The target is a DUF1870 family protein from Pasteurellaceae.

Target sequence: MTGLELKLARELLGLSQYEAAEHIGKVHQRSWAFWEAGRTPVKADVAEFMRKLIHHRHEVIKQFSNSKAAGDSQKVVIVYYNTPEHCQSFLDWKFSQSLARTLAIDFGAVLVDFDKKSFDEFCKGFNLKDTPATRSEWAVYQNSAKENG

Starting binder: MDEQKKNYLRVRLRDYLSGKGEEKASKKRALRVVKHALKEAGKDKKARRKARKEALKEAKKVLRELEKEMSSKEAREARRRYRVIKREIRAL

The two are predicted to dock like this:
């Protein structure tokens, strides 16, 4: 992985050099900046982790694209997180935002801003646990307030 | 049911009747909406009958919409799925 490839991957994820150094590299920002500039080689473990993240992002987008190709006219609805508070980590939060941007802008997904109060009411009303699948169902339910049958 | 719940039910019915994803799971998600409406109706027999009637109306509407864009084979499968969920809604 070249310094330019590392830079482009970081930017695709919406991370500053400081944030990437802290959450991916576990290094000072200066060390990360040197990798991107090509002054020092990108550490092998950092390169591996970044390649896996970008690959996973690609696979999610590919699965989404294949689902749309099945001719279903219903729009896919995705939860959008404005803060990291309800995400498992800072990095998970940034990854989810990066993925949401591509799916909404390039593939027409509808984004629903996560609202904890509304989500808790949904879970209580439908007797559901907080899982990724439940959050997706909540988003579909929220979007259904806008649709006419 | 209110309009938001009817819209949500239509979304889940469309997945089930069109055969998207696993059949048992998609059916369960659609029935969950009907069960919720029946829970809200409680012991009121008139309200419960109205909820089931509305759910069946939405299911038939979604089936008719899907049939417009389906092959004969796909339409036969959608009608089979409709008969299954119709029976189960009536049994709730």
């Amino acid at each position: 992985m070249t310094g330019l490839e590392l830079k482009l991957a970081r930017e695709l994820l919406g991370l500053s050099q400081y944030e990437a150094a802290e959450h991916i590299g576990k290094v000072h920002q200066r060390s990360w900046a040197f990798w991107e500039a090509g002054r020092t080689p990108v550490k092998a473990d950092v390169a591996e982790f970044m390649r896996k993240l970008i690959h996973h992002r690609h696979e999610v987008i590919k699965q989404f694209s294949n689902s749309k190709a099945a001719g279903d006219s219903q729009k896919v609805v995705i939860v959008y997180y404005n803060t990291p508070e309800h995400c498992q980590s800072f990095l998970d939060w940034k990854f989810s935002q990066s993925l949401a941007r591509t799916l909404a802008i390039d593939f027409g997904a509808v984004l629903v801003d996560f609202d904890k109060k509304s989500f808790d009411e949904f879970c209580k009303g439908f007797n559901l646990k907080d899982t990724p699948a439940t959050r997706s169902e909540w988003a579909v339910y929220q979007n259904s307030a806008k649709e006419n049958g | 049911m209110d309009e938001q719940k009817k819209n949500y039910l239509r979304v889940r019915l469309r997945d089930y009747l069109s055969g998207k994803g696993e059949e048992k799971a998609s059916k369960k998600r659609a029935l969950r909406v009907v069960k919720h409406a029946l829970k809200e109706a409680g012991k009121d027999k008139k309200a419960r009958r109205k909820a089931r009637k509305e759910a069946l109306k939405e299911a038939k509407k979604v089936l008719r919409e899907l049939e417009k864009e389906m092959s004969s084979k796909e339409a036969r499968e959608a009608r089979r799925r409709y008969r299954v969920i119709k029976r189960e809604i009536r049994a709730l």

Every structure here is a computer model of target and binder together, and every outcome is a prediction, not a measurement.

## Position 20

The binder's Lys20, in a loop, forms a salt bridge with the target's Asp72. What happens with proline in its place?

Computed binding stays about the same, and the starting design stands. Proline makes no steady target contact, so this salt bridge seems dispensable.

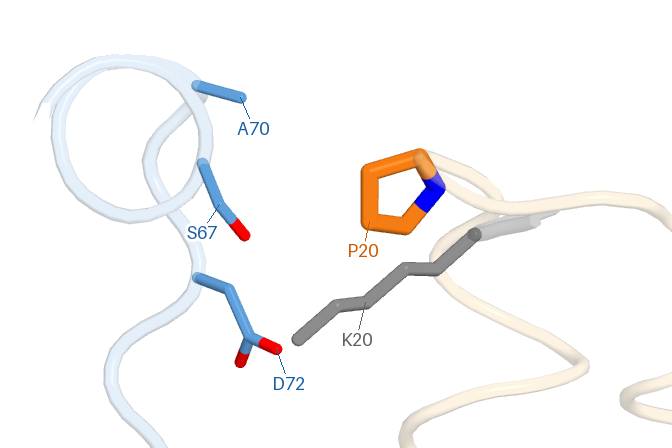
Proline (orange) replaces Lys20 (gray) near the target's Ser67, Ala70 and Asp72 (blue). Dashes in these pictures mark polar contacts in a single prediction; the text counts only contacts that most of the models share.

## Positions 4 and 18

On the binder's first helix, Gln4 lies against the target's Tyr141, Ser144 and Ala145 and hydrogen-bonds to Tyr141's backbone, while Ser18 has no steady contact. Does histidine in place of Gln4, with aspartate in place of Ser18, help?

The variant is predicted to bind more tightly and becomes the best design so far. His4 keeps the backbone bond and adds a hydrogen bond to Ser144, while Asp18 makes no lasting contact. The binder's Phe122-facing residue, Tyr8, now reaches that target ring, and its Asp15 no longer sits near the target's like-charged Asp72. Either mutation could be responsible.

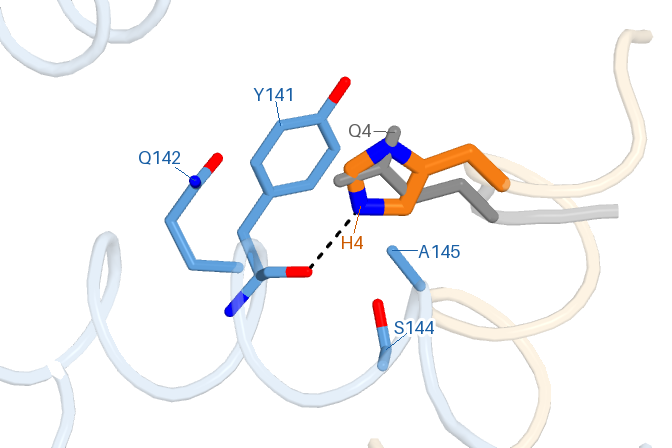
Histidine replaces Gln4 beside the target's Tyr141, Ser144 and Ala145.

## Position 29

Arg29, on the binder's second helix, only grazes the target's Glu137. Would tyrosine do more there?

The modelled interaction gets weaker, so arginine stays. Tyrosine rests against the target's Leu128 and Glu137, but a positive charge may suit this acidic neighbor better than added bulk.

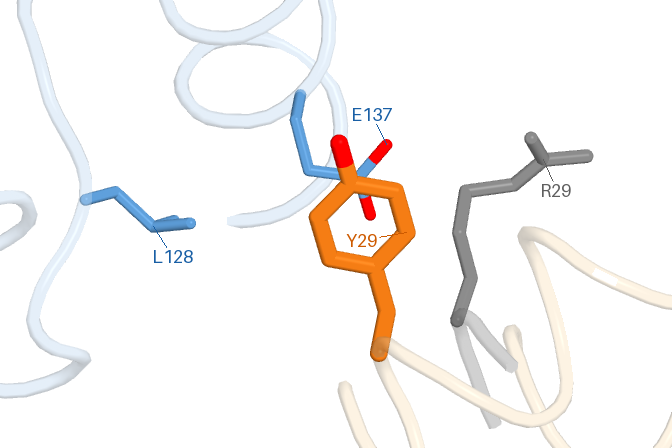
Tyrosine replaces Arg29 near the target's Leu128 and Glu137.

## Position 11

The binder's Val11, on the first helix, brushes the target's Gln74, Val140, Ser144 and Glu147. What does serine in its place do?

Computed binding goes up, and serine is carried forward. It hydrogen-bonds to Gln74 through both backbone and side chain. A small hydroxyl group probably suits this mostly polar spot better than a loosely fitting hydrocarbon.

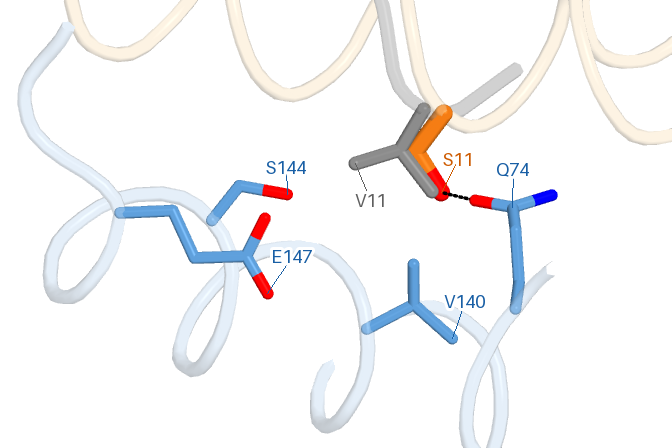
Serine replaces Val11 among the target's Gln74, Val140, Ser144 and Glu147.

## Position 84

Val84, on the binder's fourth helix, has no steady target contact. Does glutamate in its place matter?

Predicted binding hardly changes, and valine stays. Glutamate is also out of the target's reach. A salt bridge appears between the binder's Arg32 and the target's Glu137, without evident benefit.

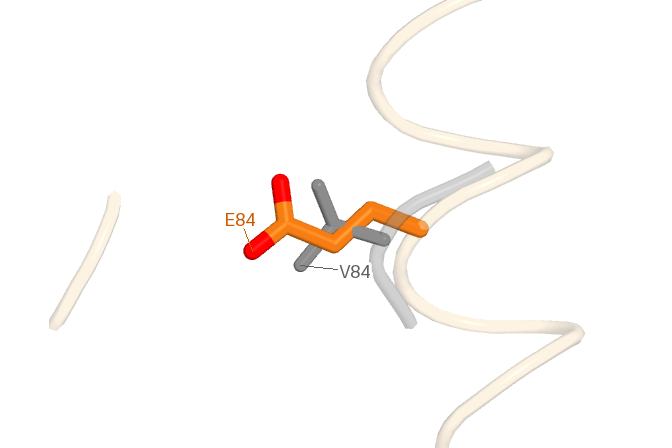
Glutamate replaces Val84, with no target residue close enough to draw.

## Position 4

The binder's His4 now nestles against the target's Tyr141, Ser144 and Ala145, hydrogen-bonding to the backbones of Tyr141 and Ala145. Can valine take its place?

This variant is disfavored by the calculation, so histidine remains. Valine still touches Tyr141 and Ala145 but makes no hydrogen bonds, which suggests that the site rewards polar bonding as well as packing.

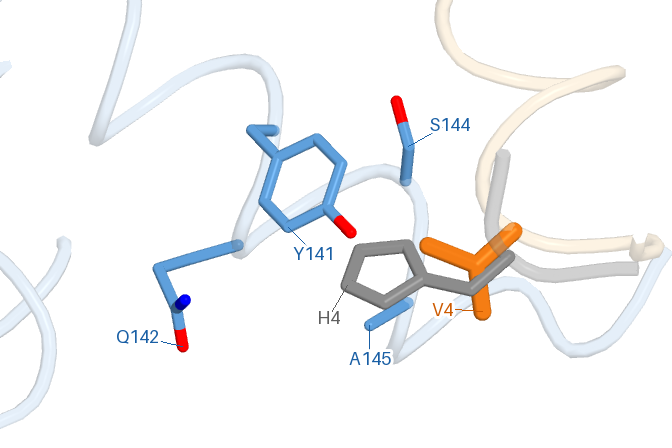
Valine replaces His4 beside the target's Tyr141, Ser144 and Ala145.

## Positions 11 and 33

The binder's Ser11 bonds to the target's Gln74, and Val33, on the second helix, skims the target's Phe126. What follows from alanine in place of Ser11 and glutamate in place of Val33?

Computed binding drops sharply, with no reliable placement of the binder, and neither mutation is kept. Alanine lacks the hydroxyl, and glutamate would bring charge near a hydrophobic ring. Either or both could explain the loss.

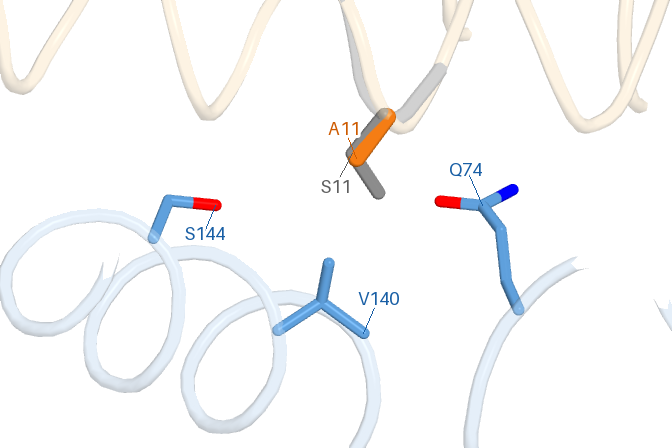
Alanine replaces Ser11, overlaid on the earlier pose near the target's Gln74, Val140 and Ser144.

## Positions 5 and 8

On the binder's first helix, Lys5 grazes the target's Tyr141. Tyr8 sits among the target's Phe122, Phe126, Val140 and Tyr141 and hydrogen-bonds to Glu137. How does leucine in place of Lys5, with phenylalanine in place of Tyr8, fare?

The modelled interaction gets stronger, making this the best design so far. Phe8 keeps the hydrophobic contacts without the Glu137 bond, and Leu5 lightly touches Phe126. Less polar side chains plausibly suit this aromatic patch, though the credit cannot be divided.

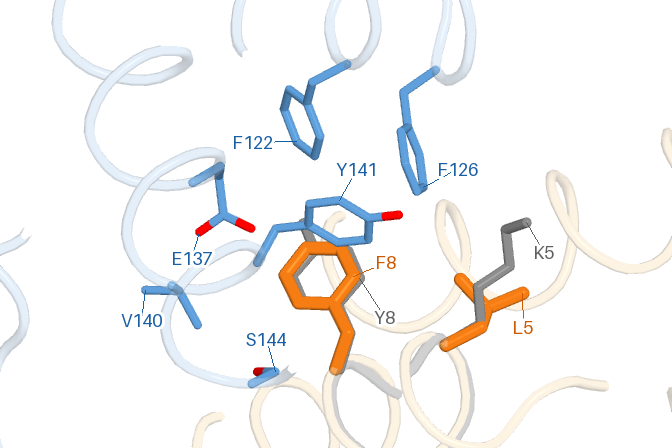
Phenylalanine replaces Tyr8 and leucine replaces Lys5 near the target's Phe122, Phe126 and Tyr141.

## Positions 4 and 8

The binder's His4 bonds to the target's backbone at Tyr141 and Ala145, and Phe8 fills the aromatic patch. What about lysine in place of His4 and tyrosine in place of Phe8?

The pair is expected to reduce affinity and is set aside. Lys4 trades the backbone bonds for one to the target's Gln142, and the binder's Arg32 loses contact with the target's Phe126. Tyr8 restores the Glu137 bond, which apparently cannot make up for these changes.

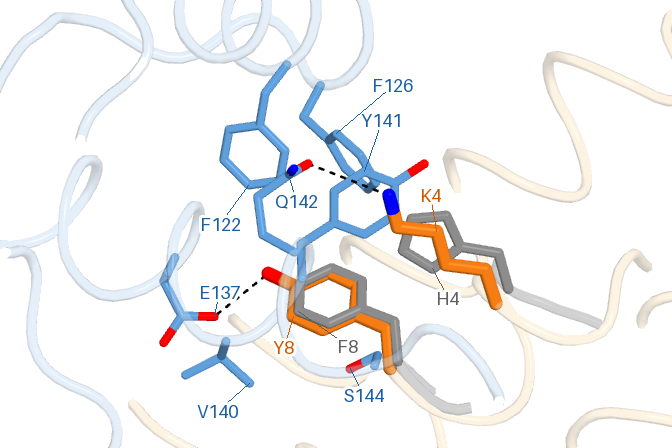
Tyrosine replaces Phe8 and lysine replaces His4 near the target's Glu137, Tyr141 and Gln142.

## Positions 8 and 29

With the binder's Phe8 in the aromatic patch, its Arg29 now forms a salt bridge with the target's Glu137. Can lysine replace both?

The variant is predicted to bind far more weakly, has no dependable pose, and is dropped. Lysine preserves the charge at 29, so burying a charge at 8 is the likelier cause, though it is not tested alone.

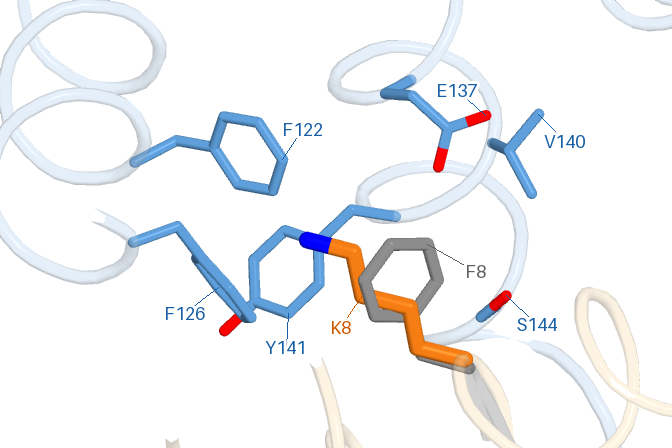
Lysine replaces Phe8, overlaid on the earlier pose near the target's Phe122, Phe126 and Tyr141.

## Position 39

Lys39, on the binder's second helix, just reaches the target's Gly125. Does methionine in its place change anything?

Computed binding holds roughly level, and lysine stays. Methionine's contact is equally faint, so this edge position probably contributes little.

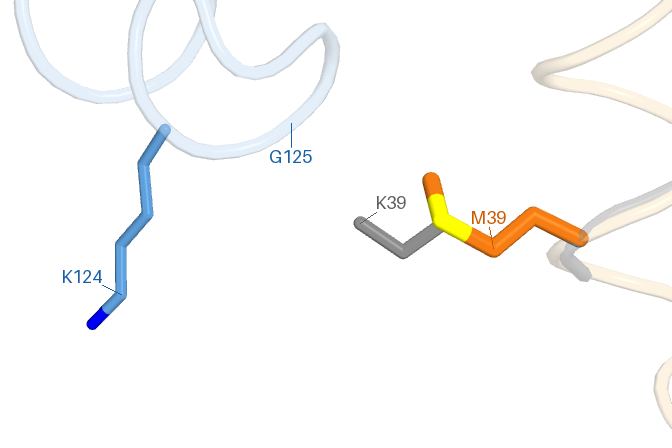
Methionine replaces Lys39 near the target's Lys124 and Gly125.

## Positions 8 and 14

On the binder's first helix, Phe8 occupies the aromatic patch and Arg14 leans on the target's Gln74. What comes of leucine in place of Phe8 and histidine in place of Arg14?

The calculation strongly disfavors the pair and finds no convincing pose, so both are discarded. Leucine may be unable to fill the space of a flat ring, and the shorter histidine may miss Gln74.

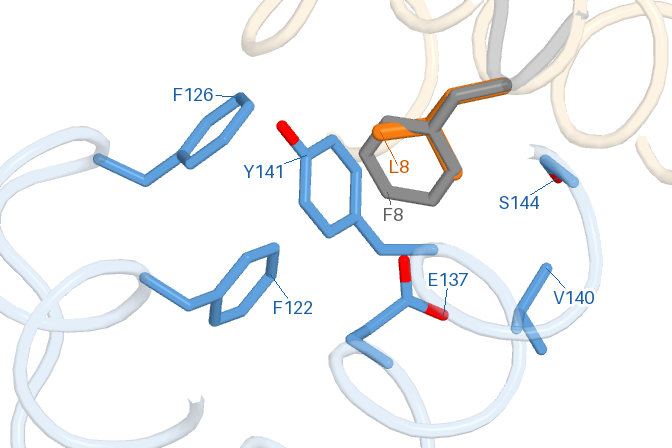
Leucine replaces Phe8, overlaid on the earlier pose near the target's Phe122, Phe126 and Tyr141.

## Positions 5 and 10

The binder's Leu5 brushes the target's Phe126, while Arg10, on the same helix, has no steady contact. Is anything gained from methionine in place of Leu5 and alanine in place of Arg10?

The modelled interaction is about as strong as before, and neither is adopted. Met5 packs against the target's Phe126 and Tyr141, while Ala10 stays clear. The contacts do not explain why the added packing brings no gain.

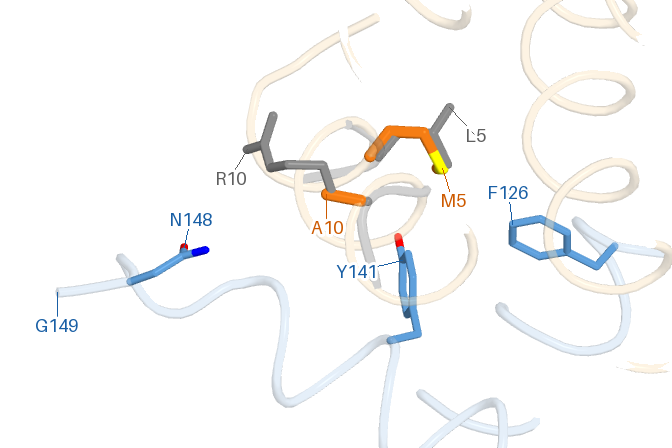
Methionine replaces Leu5 and alanine replaces Arg10, with the target's Phe126, Tyr141 and Asn148 drawn.

## Positions 7 and 8

The binder's Asn7 rests on the target's Ser144 and bonds to its backbone, next to Phe8 in the aromatic patch. How do arginine in place of Asn7 and tryptophan in place of Phe8 perform?

Computed binding goes down, and the best design so far is unchanged. Arg7 bonds to the target's backbone from Ser144 to Lys146, and Trp8 keeps the patch and bonds to Glu137. However, the binder's Arg12 loses its packing on Glu137, and Arg29 loses both packing and salt bridge. The larger side chains may displace them.

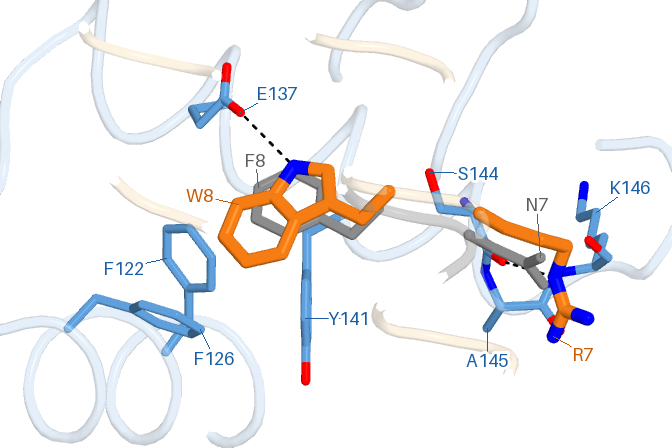
Tryptophan replaces Phe8 and arginine replaces Asn7 near the target's Phe126, Glu137 and Ser144.

## Positions 12 and 32

The binder's Arg12 forms a salt bridge with the target's Glu137 and touches Val140, while Arg32 lies across the target's Phe126 and Leu128. What if glutamate replaces both?

Predicted binding falls steeply, no trustworthy pose emerges, and the arginines stay. Glutamate at 12 would likely repel Glu137, and at 32 it offers less side chain for packing. The two effects cannot be separated.

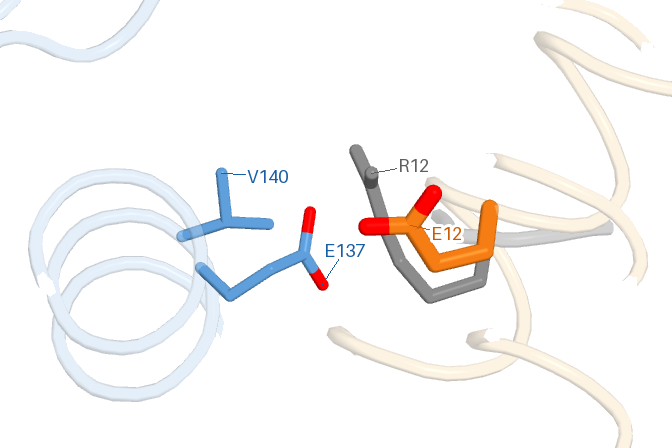
Glutamate replaces Arg12, overlaid on the earlier pose near the target's Glu137 and Val140.

## Positions 8 and 15

The binder's Phe8 sits in the aromatic patch, and Asp15, further along the helix, grazes the target's Gln74. What is the effect of methionine in place of Phe8 and glutamate in place of Asp15?

The modelled interaction gets much weaker, the binder's placement becomes uncertain, and neither mutation is kept. Flexible methionine may be a poor substitute for a rigid ring, although the longer acid at 15 could also contribute.

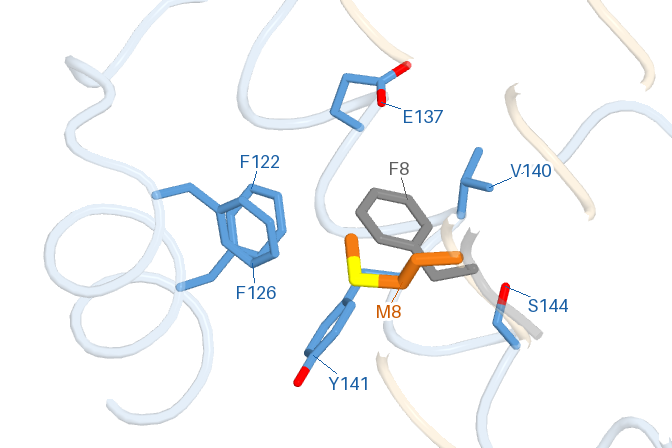
Methionine replaces Phe8, overlaid on the earlier pose near the target's Phe122, Phe126 and Tyr141.

## What the predictions favor

The best design overall carries His4, Leu5, Phe8, Ser11 and Asp18. It is predicted to bind far more tightly than the starting design, with a confidently modelled interface.

Final binder: MDEHLKNFLRSRLRDYLDGKGEEKASKKRALRVVKHALKEAGKDKKARRKARKEALKEAKKVLRELEKEMSSKEAREARRRYRVIKREIRAL

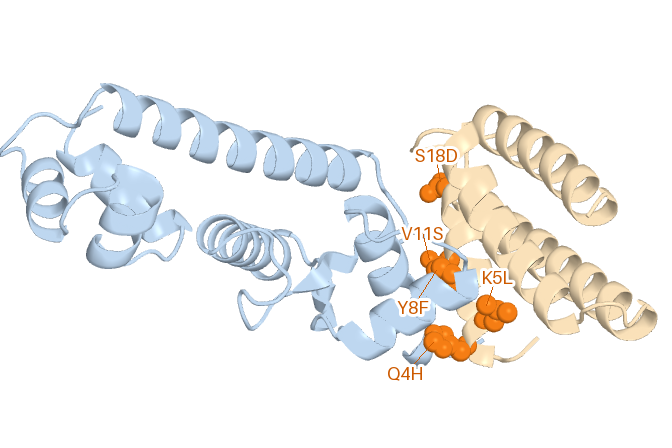
The final complex shows the target in pale blue, the binder in pale orange and the changed side chains as orange spheres.

The predictions favor an aromatic ring at binder position 8, with phenylalanine in the best design, set among the target's Phe122, Phe126, Val140 and Tyr141. Every variant with a nonaromatic residue there loses its pose, though each carries a second mutation.

Around that ring, they favor histidine at 4, bonding to the target's backbone at Tyr141 and Ala145, and serine at 11, bonding to the target's Gln74. The best design also keeps Asn7 against the target's Ser144, arginines at 12 and 29 paired with its Glu137, and Arg32 and His36 against its Phe126. Leucine and methionine both appear acceptable at 5, and positions 20, 39 and 84 tolerate the substitutions tried.

The calculations argue against giving up the hydrogen bonds at 4 and 11, placing acids near the target's Glu137 or its aromatic patch, and adding bulk at the cost of the Glu137 contacts.